The starting design is a 76-residue minibinder that lays two helices against a mostly helical patch on its target, a GNAT-family acetyltransferase from Halobacteria.

Target sequence: MEITLASTGQVDDVTELWIELARGQRSHGSHILPEENRSTARDAVLRHTVADELAVAVVDRTVVGFVMFTVETGEYRQDRTRGLIRNIYVRPDDRNEGIGTALLEAAESELADRDADCVTLEAMADNDAARRFYRRHGYEPHRVAFEKSTESDTL

Starting binder sequence: MSKKEKKRLKRMAEVKQMIKSLYQVRVIVTQIYNKRKKKLSGKRRKKAKRVHKEVLEIFKQEIKDLKAELAELEAQ

Backbone model:
Amino acid sequence: MEITLASTGQVDDVTELWIELARGQRSHGSHILPEENRSTARDAVLRHTVADELAVAVVDRTVVGFVMFTVETGEYRQDRTRGLIRNIYVRPDDRNEGIGTALLEAAESELADRDADCVTLEAMADNDAARRFYRRHGYEPHRVAFEKSTESDTL
Amino acid sequence: MSKKEKKRLKRMAEVKQMIKSLYQVRVIVTQIYNKRKKKLSGKRRKKAKRVHKEVLEIFKQEIKDLKAELAELEAQ
Repeated sequence: MEITLASTGQVDDVTELWIELARGQRSHGSHILPEENRSTARDAVLRHTVADELAVAVVDRTVVGFVMFTVETGEYRQDRTRGLIRNIYVRPDDRNEGIGTALLEAAESELADRDADCVTLEAMADNDAARRFYRRHGYEPHRVAFEKSTESDTL
Repeated sequence: MSKKEKKRLKRMAEVKQMIKSLYQVRVIVTQIYNKRKKKLSGKRRKKAKRVHKEVLEIFKQEIKDLKAELAELEAQ
């Protein structure tokens, strides 16, 4: 297993993994359409590649996982510089071999080198496996997002 | 309007937006590269230069292909 910052030759492979991630997130209630966002996702992958904000996990010359991250910028000034992990994904067949940990640590190291004081991320509320993984790595809940339908409350 | 004509117009609108987006992203990636290279040296700086050039070539080819598709759709 090798963790490296991505090259342009890996952009299409990472885009496919992004689509897989988006599909999986649908089962947790994500509103993000997978294939319909391929072009948008590829543009994001390219931008993060140029910025050295994308790391990949390679096993036997195959990209099996990725992490996309950035130093958070926003409209409001804050008392902390926050690093953001946008996406982290490992193919199902390659899970539970420490790849997710290696990707997370690589992103954290890069963000710390860029003066991030903390690292933030989001997980779908009912994705218990992801939430347990982040808790084991020292992440604690910080913000909760709530959603309500604008239609009549019915069963 | 026919189903075929509606589909053609929808695809034309999509292609026009994709071209516009690629031009915008090309400017953005160059700004990112220029900012990033100031913080790099050695092998990382050489990689950043190569990656930027490769990304620009990718965008150039994609824009060319989309413009050809748009011209074909407009001629129908």

The binder's Val29 and Ile32 in helix 1, with Val51, Val55 and Phe59 in helix 2, cover a largely nonpolar surface formed by the target's Leu46, Thr49, Val50 and Ala51. Salt bridges and hydrogen bonds lie around it. All structures and outcomes here are computed, so they describe how good an interface is predicted to be, and no experiment supports them. Each round makes a substitution in the parent sequence, meaning the best design so far, and is compared with it.

Q: What does Tyr33→Phe do in the binder's helix 1?

A: It scores about level with the parent sequence, which is retained. Either ring only grazes target Val50. Elsewhere, binder Ile32 loses its packing on Val50, Arg44 its salt bridge to target Glu110, and Lys47 its hydrogen bond to the backbone of target Ala6, all at little apparent cost.

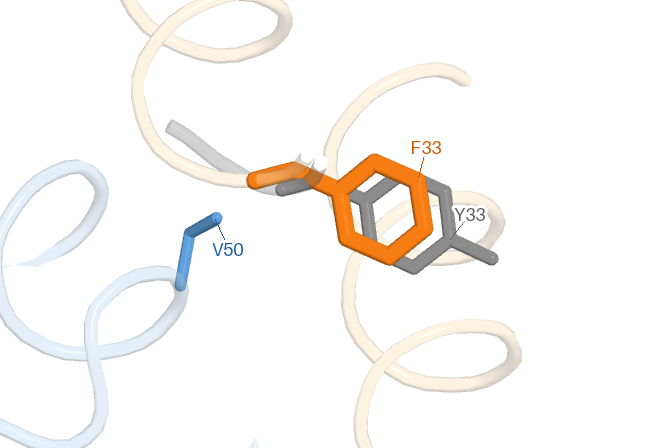
Tyr33→Phe beside target Val50, with the old side chain in gray, the new one in orange and the target's residues in blue. In every panel, a dashed line is a polar contact in that particular model; the text counts only contacts that most of the models share.

Q: How does Val29→Phe, a turn earlier in that helix, fare?

A: The variant scores below the parent sequence. Valine rests against target Val50, whereas with phenylalanine the binder cannot be placed reliably. The ring is probably too bulky for a space that suits a small branched side chain.

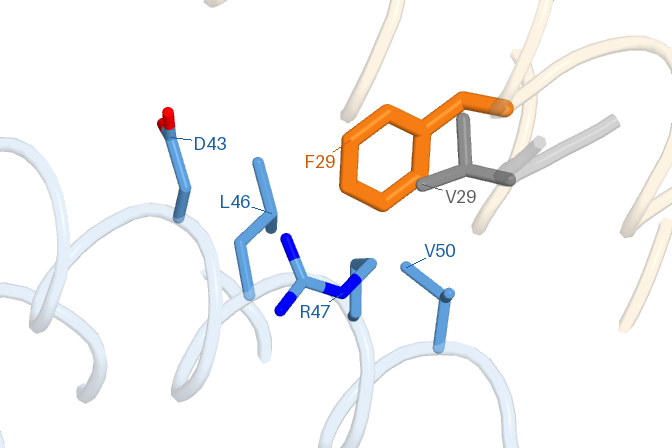
Val29→Phe with target Asp43, Leu46, Arg47 and Val50.

Q: What follows from Val55→Thr in the binder's helix 2?

A: It scores far below the parent sequence. Valine nestles against target Leu46 and Val50, and the variant has no dependable docking position. Threonine has nearly the same shape but trades a methyl for a hydroxyl, which suggests that this spot tolerates polarity poorly.

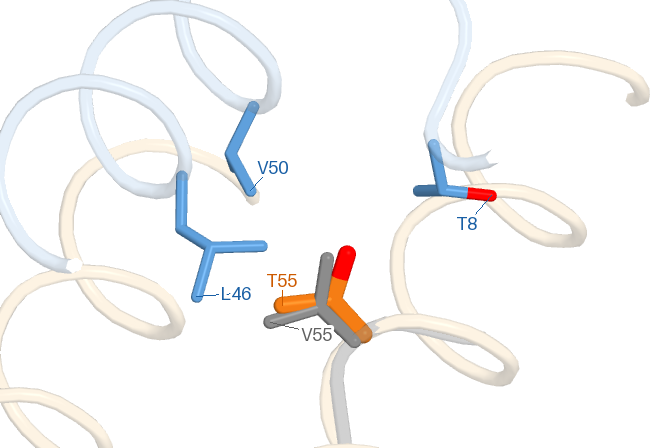
Val55→Thr, laid onto the parent's pose, with target Thr8, Leu46 and Val50.

Q: Where does Glu62→Gly, farther along helix 2, leave the design?

A: This one scores below the parent sequence. Glutamate forms a salt bridge with target Arg42, and with glycine the modelled complex becomes uncertain. Glycine offers the arginine no side chain and also tends to loosen a helix, so either effect could contribute.

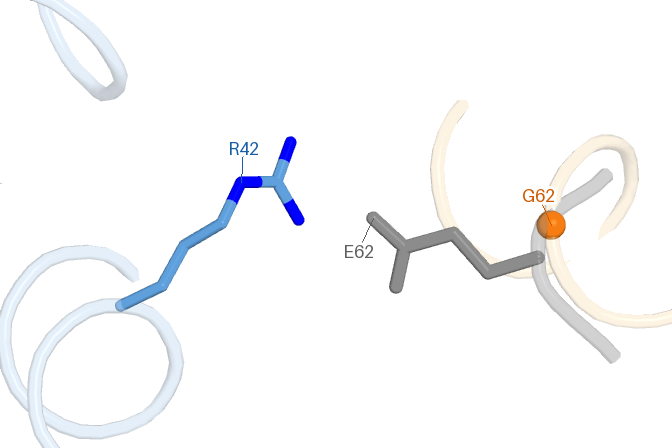
Glu62→Gly near target Arg42.

Q: What happens with Arg44→Pro, early in the binder's helix 2?

A: The parent sequence scores above this variant. Arginine pairs with target Glu110, while the proline version finds no clear placement. That salt bridge disappears harmlessly in the Tyr33→Phe round, so proline's constraint on the backbone is the likelier cause.

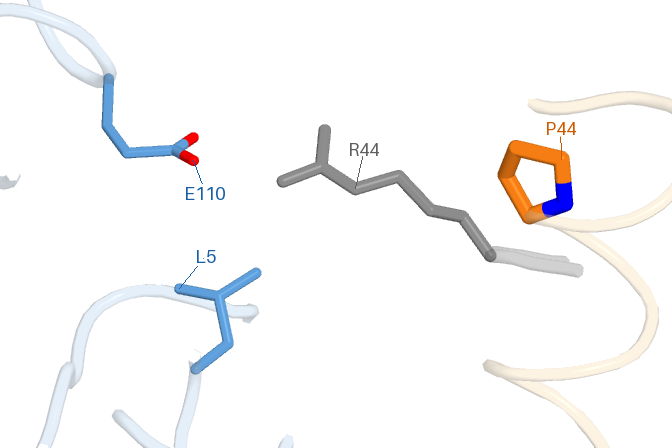
Arg44→Pro with target Leu5 and Glu110.

Q: How does Ala13→Glu in the binder's helix 1 compare?

A: It scores about the same as the parent sequence and is not carried forward. Neither side chain keeps up any contact with the target, so the added charge appears to lie outside the interface.

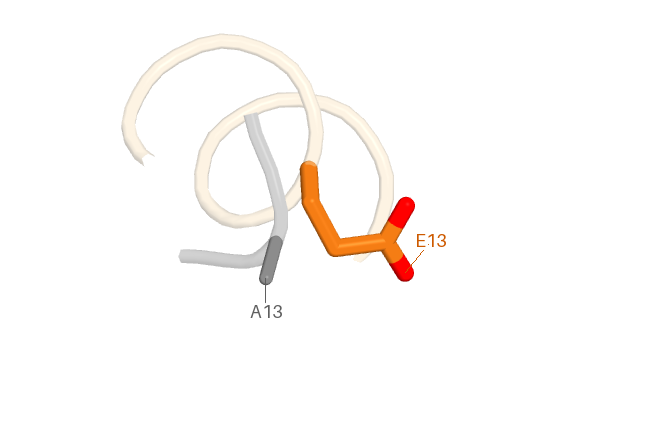
Ala13→Glu, with no target residue near enough to draw.

Q: What is the effect of Glu54→Pro within helix 2?

A: The result is a score far below the parent's. The binder's glutamate lies against target Thr8 and hydrogen-bonds to it; with proline, no trustworthy arrangement emerges. Proline cannot supply that side-chain bond and may also kink the helix.

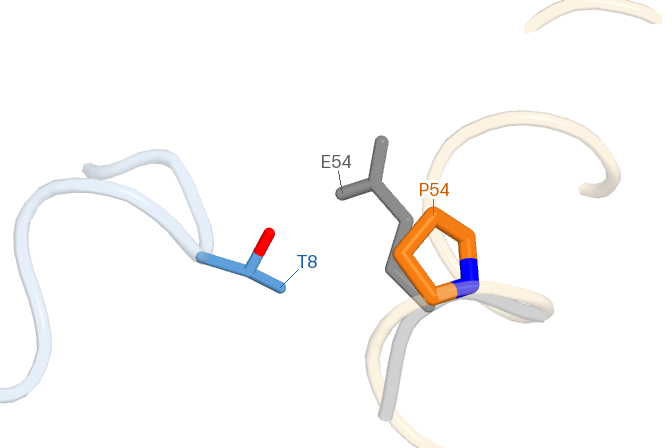
Glu54→Pro, overlaid on the parent's pose, beside target Thr8.

Q: And Glu54→Ile at the same position?

A: It too scores far below the parent sequence, and the binder's placement is again unresolved. Isoleucine fits a helix much more readily than proline but is equally unable to hydrogen-bond to target Thr8. Together, the two rounds suggest that glutamate's polar contact matters.

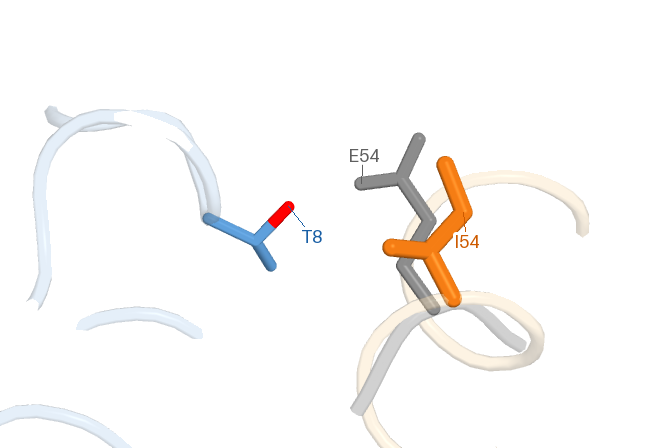
Glu54→Ile, overlaid on the parent's pose, beside target Thr8.

Q: What does Leu40→Arg do in the loop between the binder's helices?

A: It scores far below the parent sequence. Leucine only brushes target Asp52, and although arginine might be expected to pair with that acid, the variant has no well-defined docking. So light a contact does not explain the size of the drop.

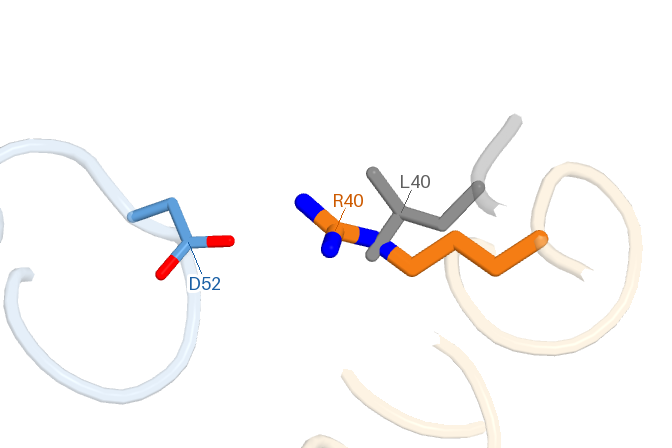
Leu40→Arg near target Asp52.

Q: How does the design respond to Ile58→Ser in helix 2?

A: Its score falls far below that of the parent sequence. Isoleucine lightly touches target Thr8, Arg42 and Leu46, and serine leaves the binder's position in doubt. The larger nonpolar side chain may fill space between these residues or brace the binder's own helices.

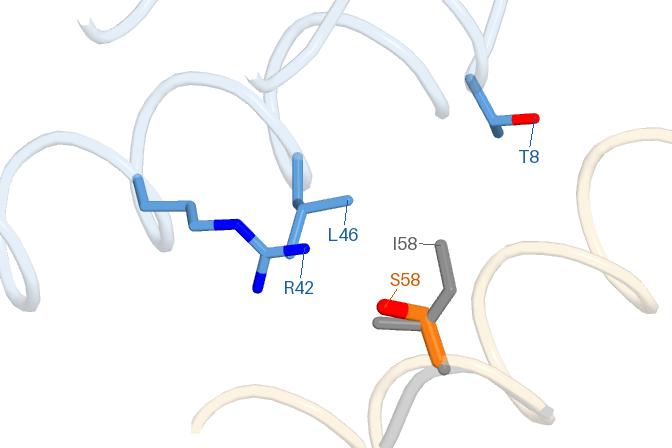
Ile58→Ser, laid onto the parent's pose, with target Thr8, Arg42 and Leu46.

Q: Back in the binder's loop, what comes of Leu40→Ser?

A: This variant scores below the parent sequence. Leucine's glancing contact with target Asp52 gives way to an uncertain complex. Since both a long charged residue and a small polar one do worse here, leucine's nonpolar bulk may help to organize the turn between the helices.

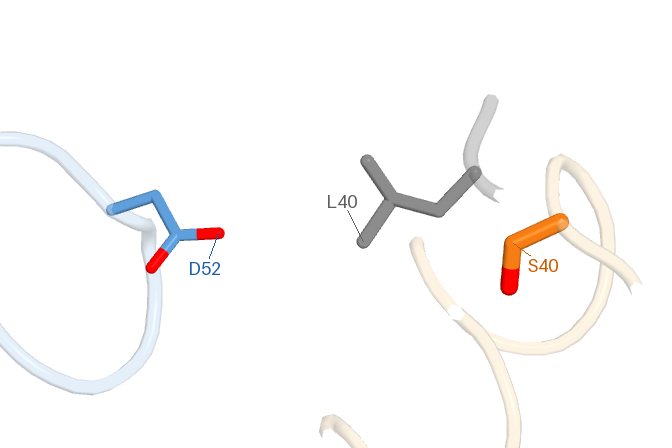
Leu40→Ser near target Asp52.

Q: Where does Val51→Ser in the binder's helix 2 rank?

A: It scores below the parent sequence. Valine sits against target Thr49 and Val50, but the serine variant cannot be positioned with confidence. A smaller, polar side chain presumably covers their methyl groups less well.

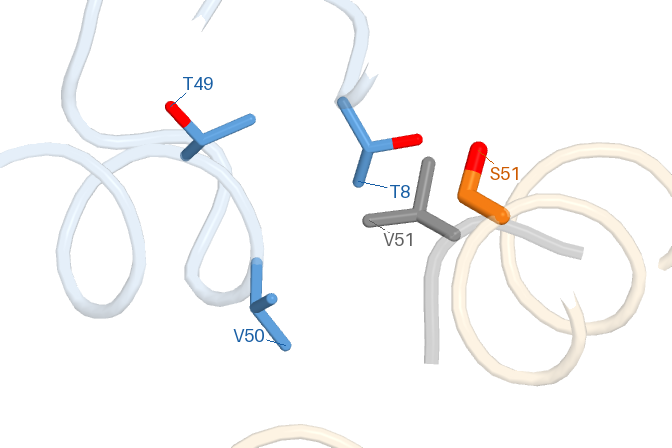
Val51→Ser with target Thr8, Thr49 and Val50.

Q: What is the outcome of Ile32→Glu in the binder's helix 1?

A: The substitution scores below the parent sequence. Isoleucine covers target Val50 and Ala51, and with glutamate no convincing fit is predicted. Pressing a carboxylate onto these nonpolar residues would likely cost it water without supplying a partner in return.

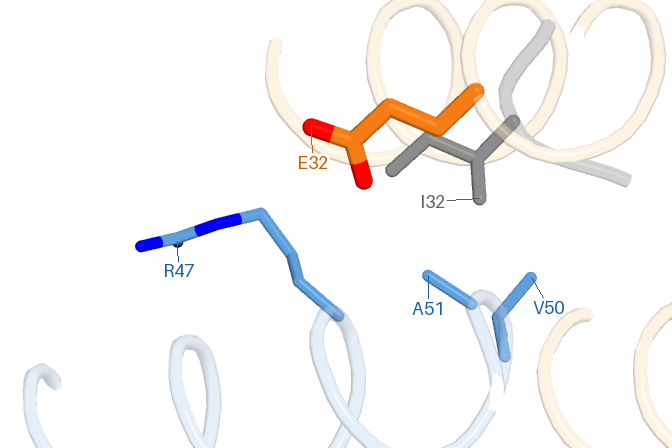
Ile32→Glu with target Arg47, Val50 and Ala51.

Q: What is the outcome of Ile28→Glu, a turn earlier?

A: It scores above the parent sequence and is carried forward. Isoleucine hardly reaches target Arg47, whereas glutamate forms a salt bridge with it. The hydrogen bond from binder Lys47 to the backbone of target Ala6 is lost, but the new charge pair apparently outweighs it. The same exchange thus has opposite effects at positions 28 and 32, probably because one faces a positive charge and the other covers a nonpolar patch.

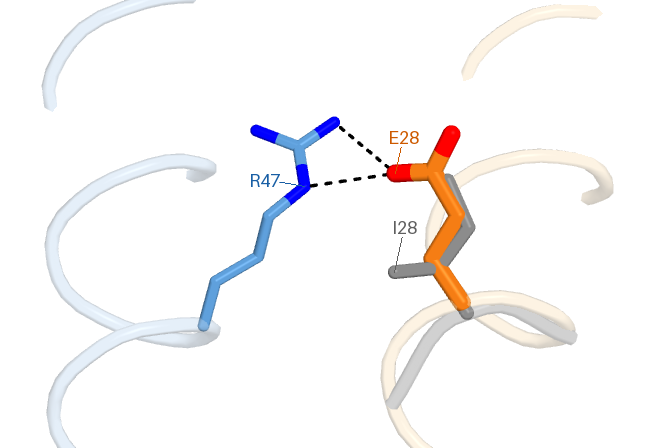
Ile28→Glu beside target Arg47.

Q: With Glu28 in the binder, what does Glu62→Ser do?

A: The variant scores above the parent sequence and takes its place. The salt bridge to target Arg42 becomes a hydrogen bond, and binder Ile58 now packs against target Leu46. Unlike the glycine tried in the earlier parent, serine retains a polar side chain for the arginine, and its shortness may let helix 2 settle closer.

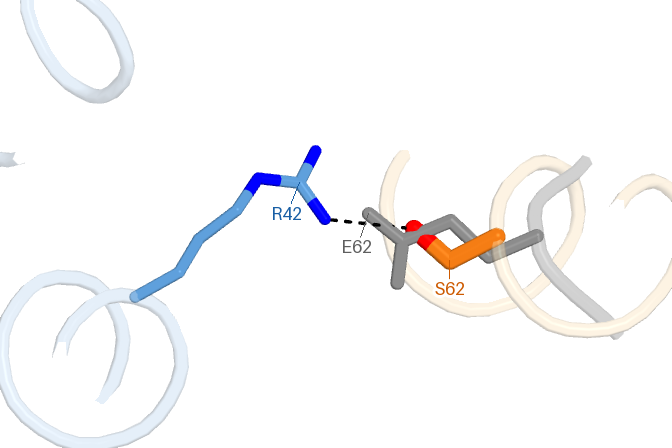
Glu62→Ser beside target Arg42.

Q: How does Phe59→Ile in helix 2 fare in a binder carrying Glu28 and Ser62?

A: It scores far above the parent sequence and is kept. Phenylalanine leans on target Leu46, which isoleucine merely skims, so the local contact alone does not explain the gain. In helix 1, however, binder Met18 gains packing on target Ser39, Glu28 adds packing on target Arg47, and Val25 shifts from Arg47 to Leu46. Binder Ile58 meanwhile gives up its packing on Leu46. Removing the bulky ring plausibly lets helix 1 seat more fully.

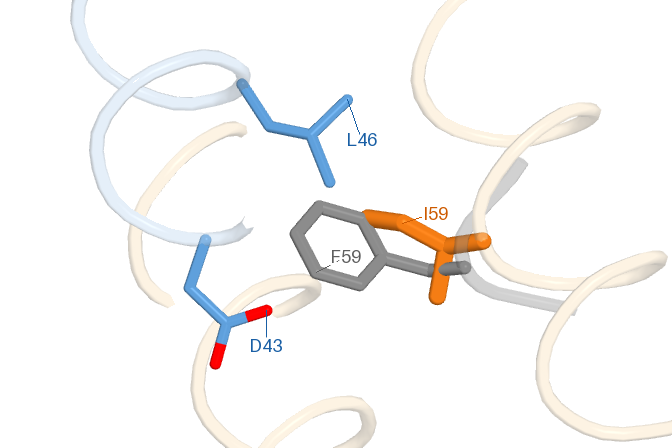
Phe59→Ile with target Asp43 and Leu46.

Q: What does Tyr33→Trp in helix 1 do to this updated parent sequence?

A: The two score about evenly, and tyrosine stays. Tryptophan, like tyrosine, makes only passing contact with target Val50. Taken with the phenylalanine variant, this suggests that the choice of aromatic ring matters little here.

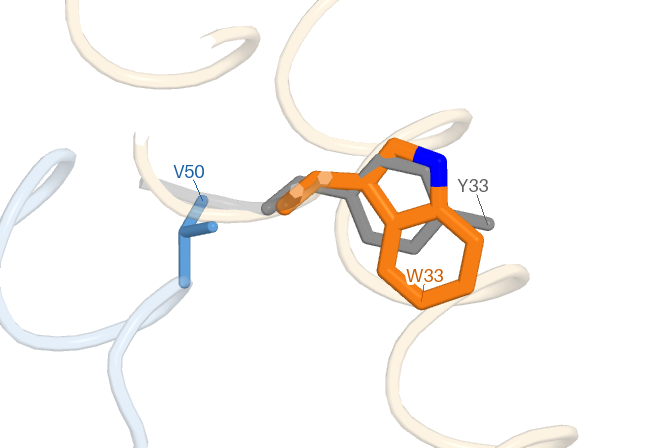
Tyr33→Trp beside target Val50.

The best design overall carries Ile28→Glu + Phe59→Ile + Glu62→Ser. It scores far above the starting design, and its interface is predicted with confidence.

Final binder sequence: MSKKEKKRLKRMAEVKQMIKSLYQVRVEVTQIYNKRKKKLSGKRRKKAKRVHKEVLEIIKQSIKDLKAELAELEAQ

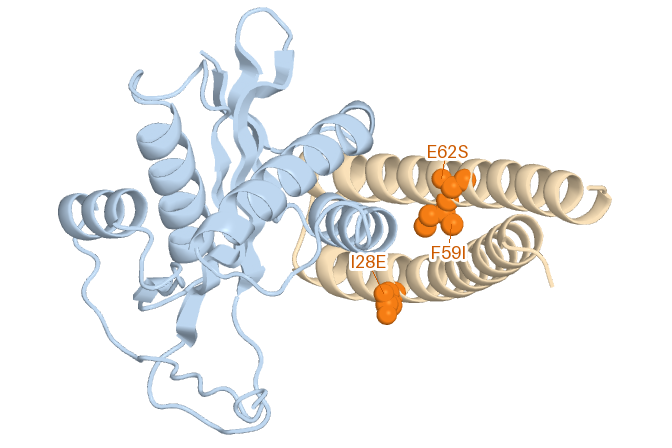
The whole final complex, with the target in pale blue, the binder in pale orange and the side chains that differ from the start as orange spheres.

Against this target, the predictions favor a compact aliphatic center. The binder's Val29, Ile32, Val51 and Val55 cover the stretch of target helix from Leu46 to Ala51, and isoleucine is much preferred to phenylalanine at position 59. Binder Met18 and Val25 extend the packing to target Ser39, Asp43 and Leu46, while Ile58 rests on target Thr8.

Around that center, the predictions favor polar side chains matched to their neighbors: glutamate at binder position 28 for target Arg47, glutamate at 54 for target Thr8, and a small hydrogen-bonding serine at 62 for target Arg42. Binder Arg36 and Lys47 both form modelled salt bridges with target Asp52, although Arg36 also lies near the like charge of target Arg114, and neither binder position is varied.

The substitutions tried at binder positions 13 and 33 make little difference. The predictions disfavor polar or charged replacements at 32, 51, 55 and 58 or for the loop's Leu40, a large ring at 29, isoleucine at 54, proline at 44 or 54, and glycine at 62.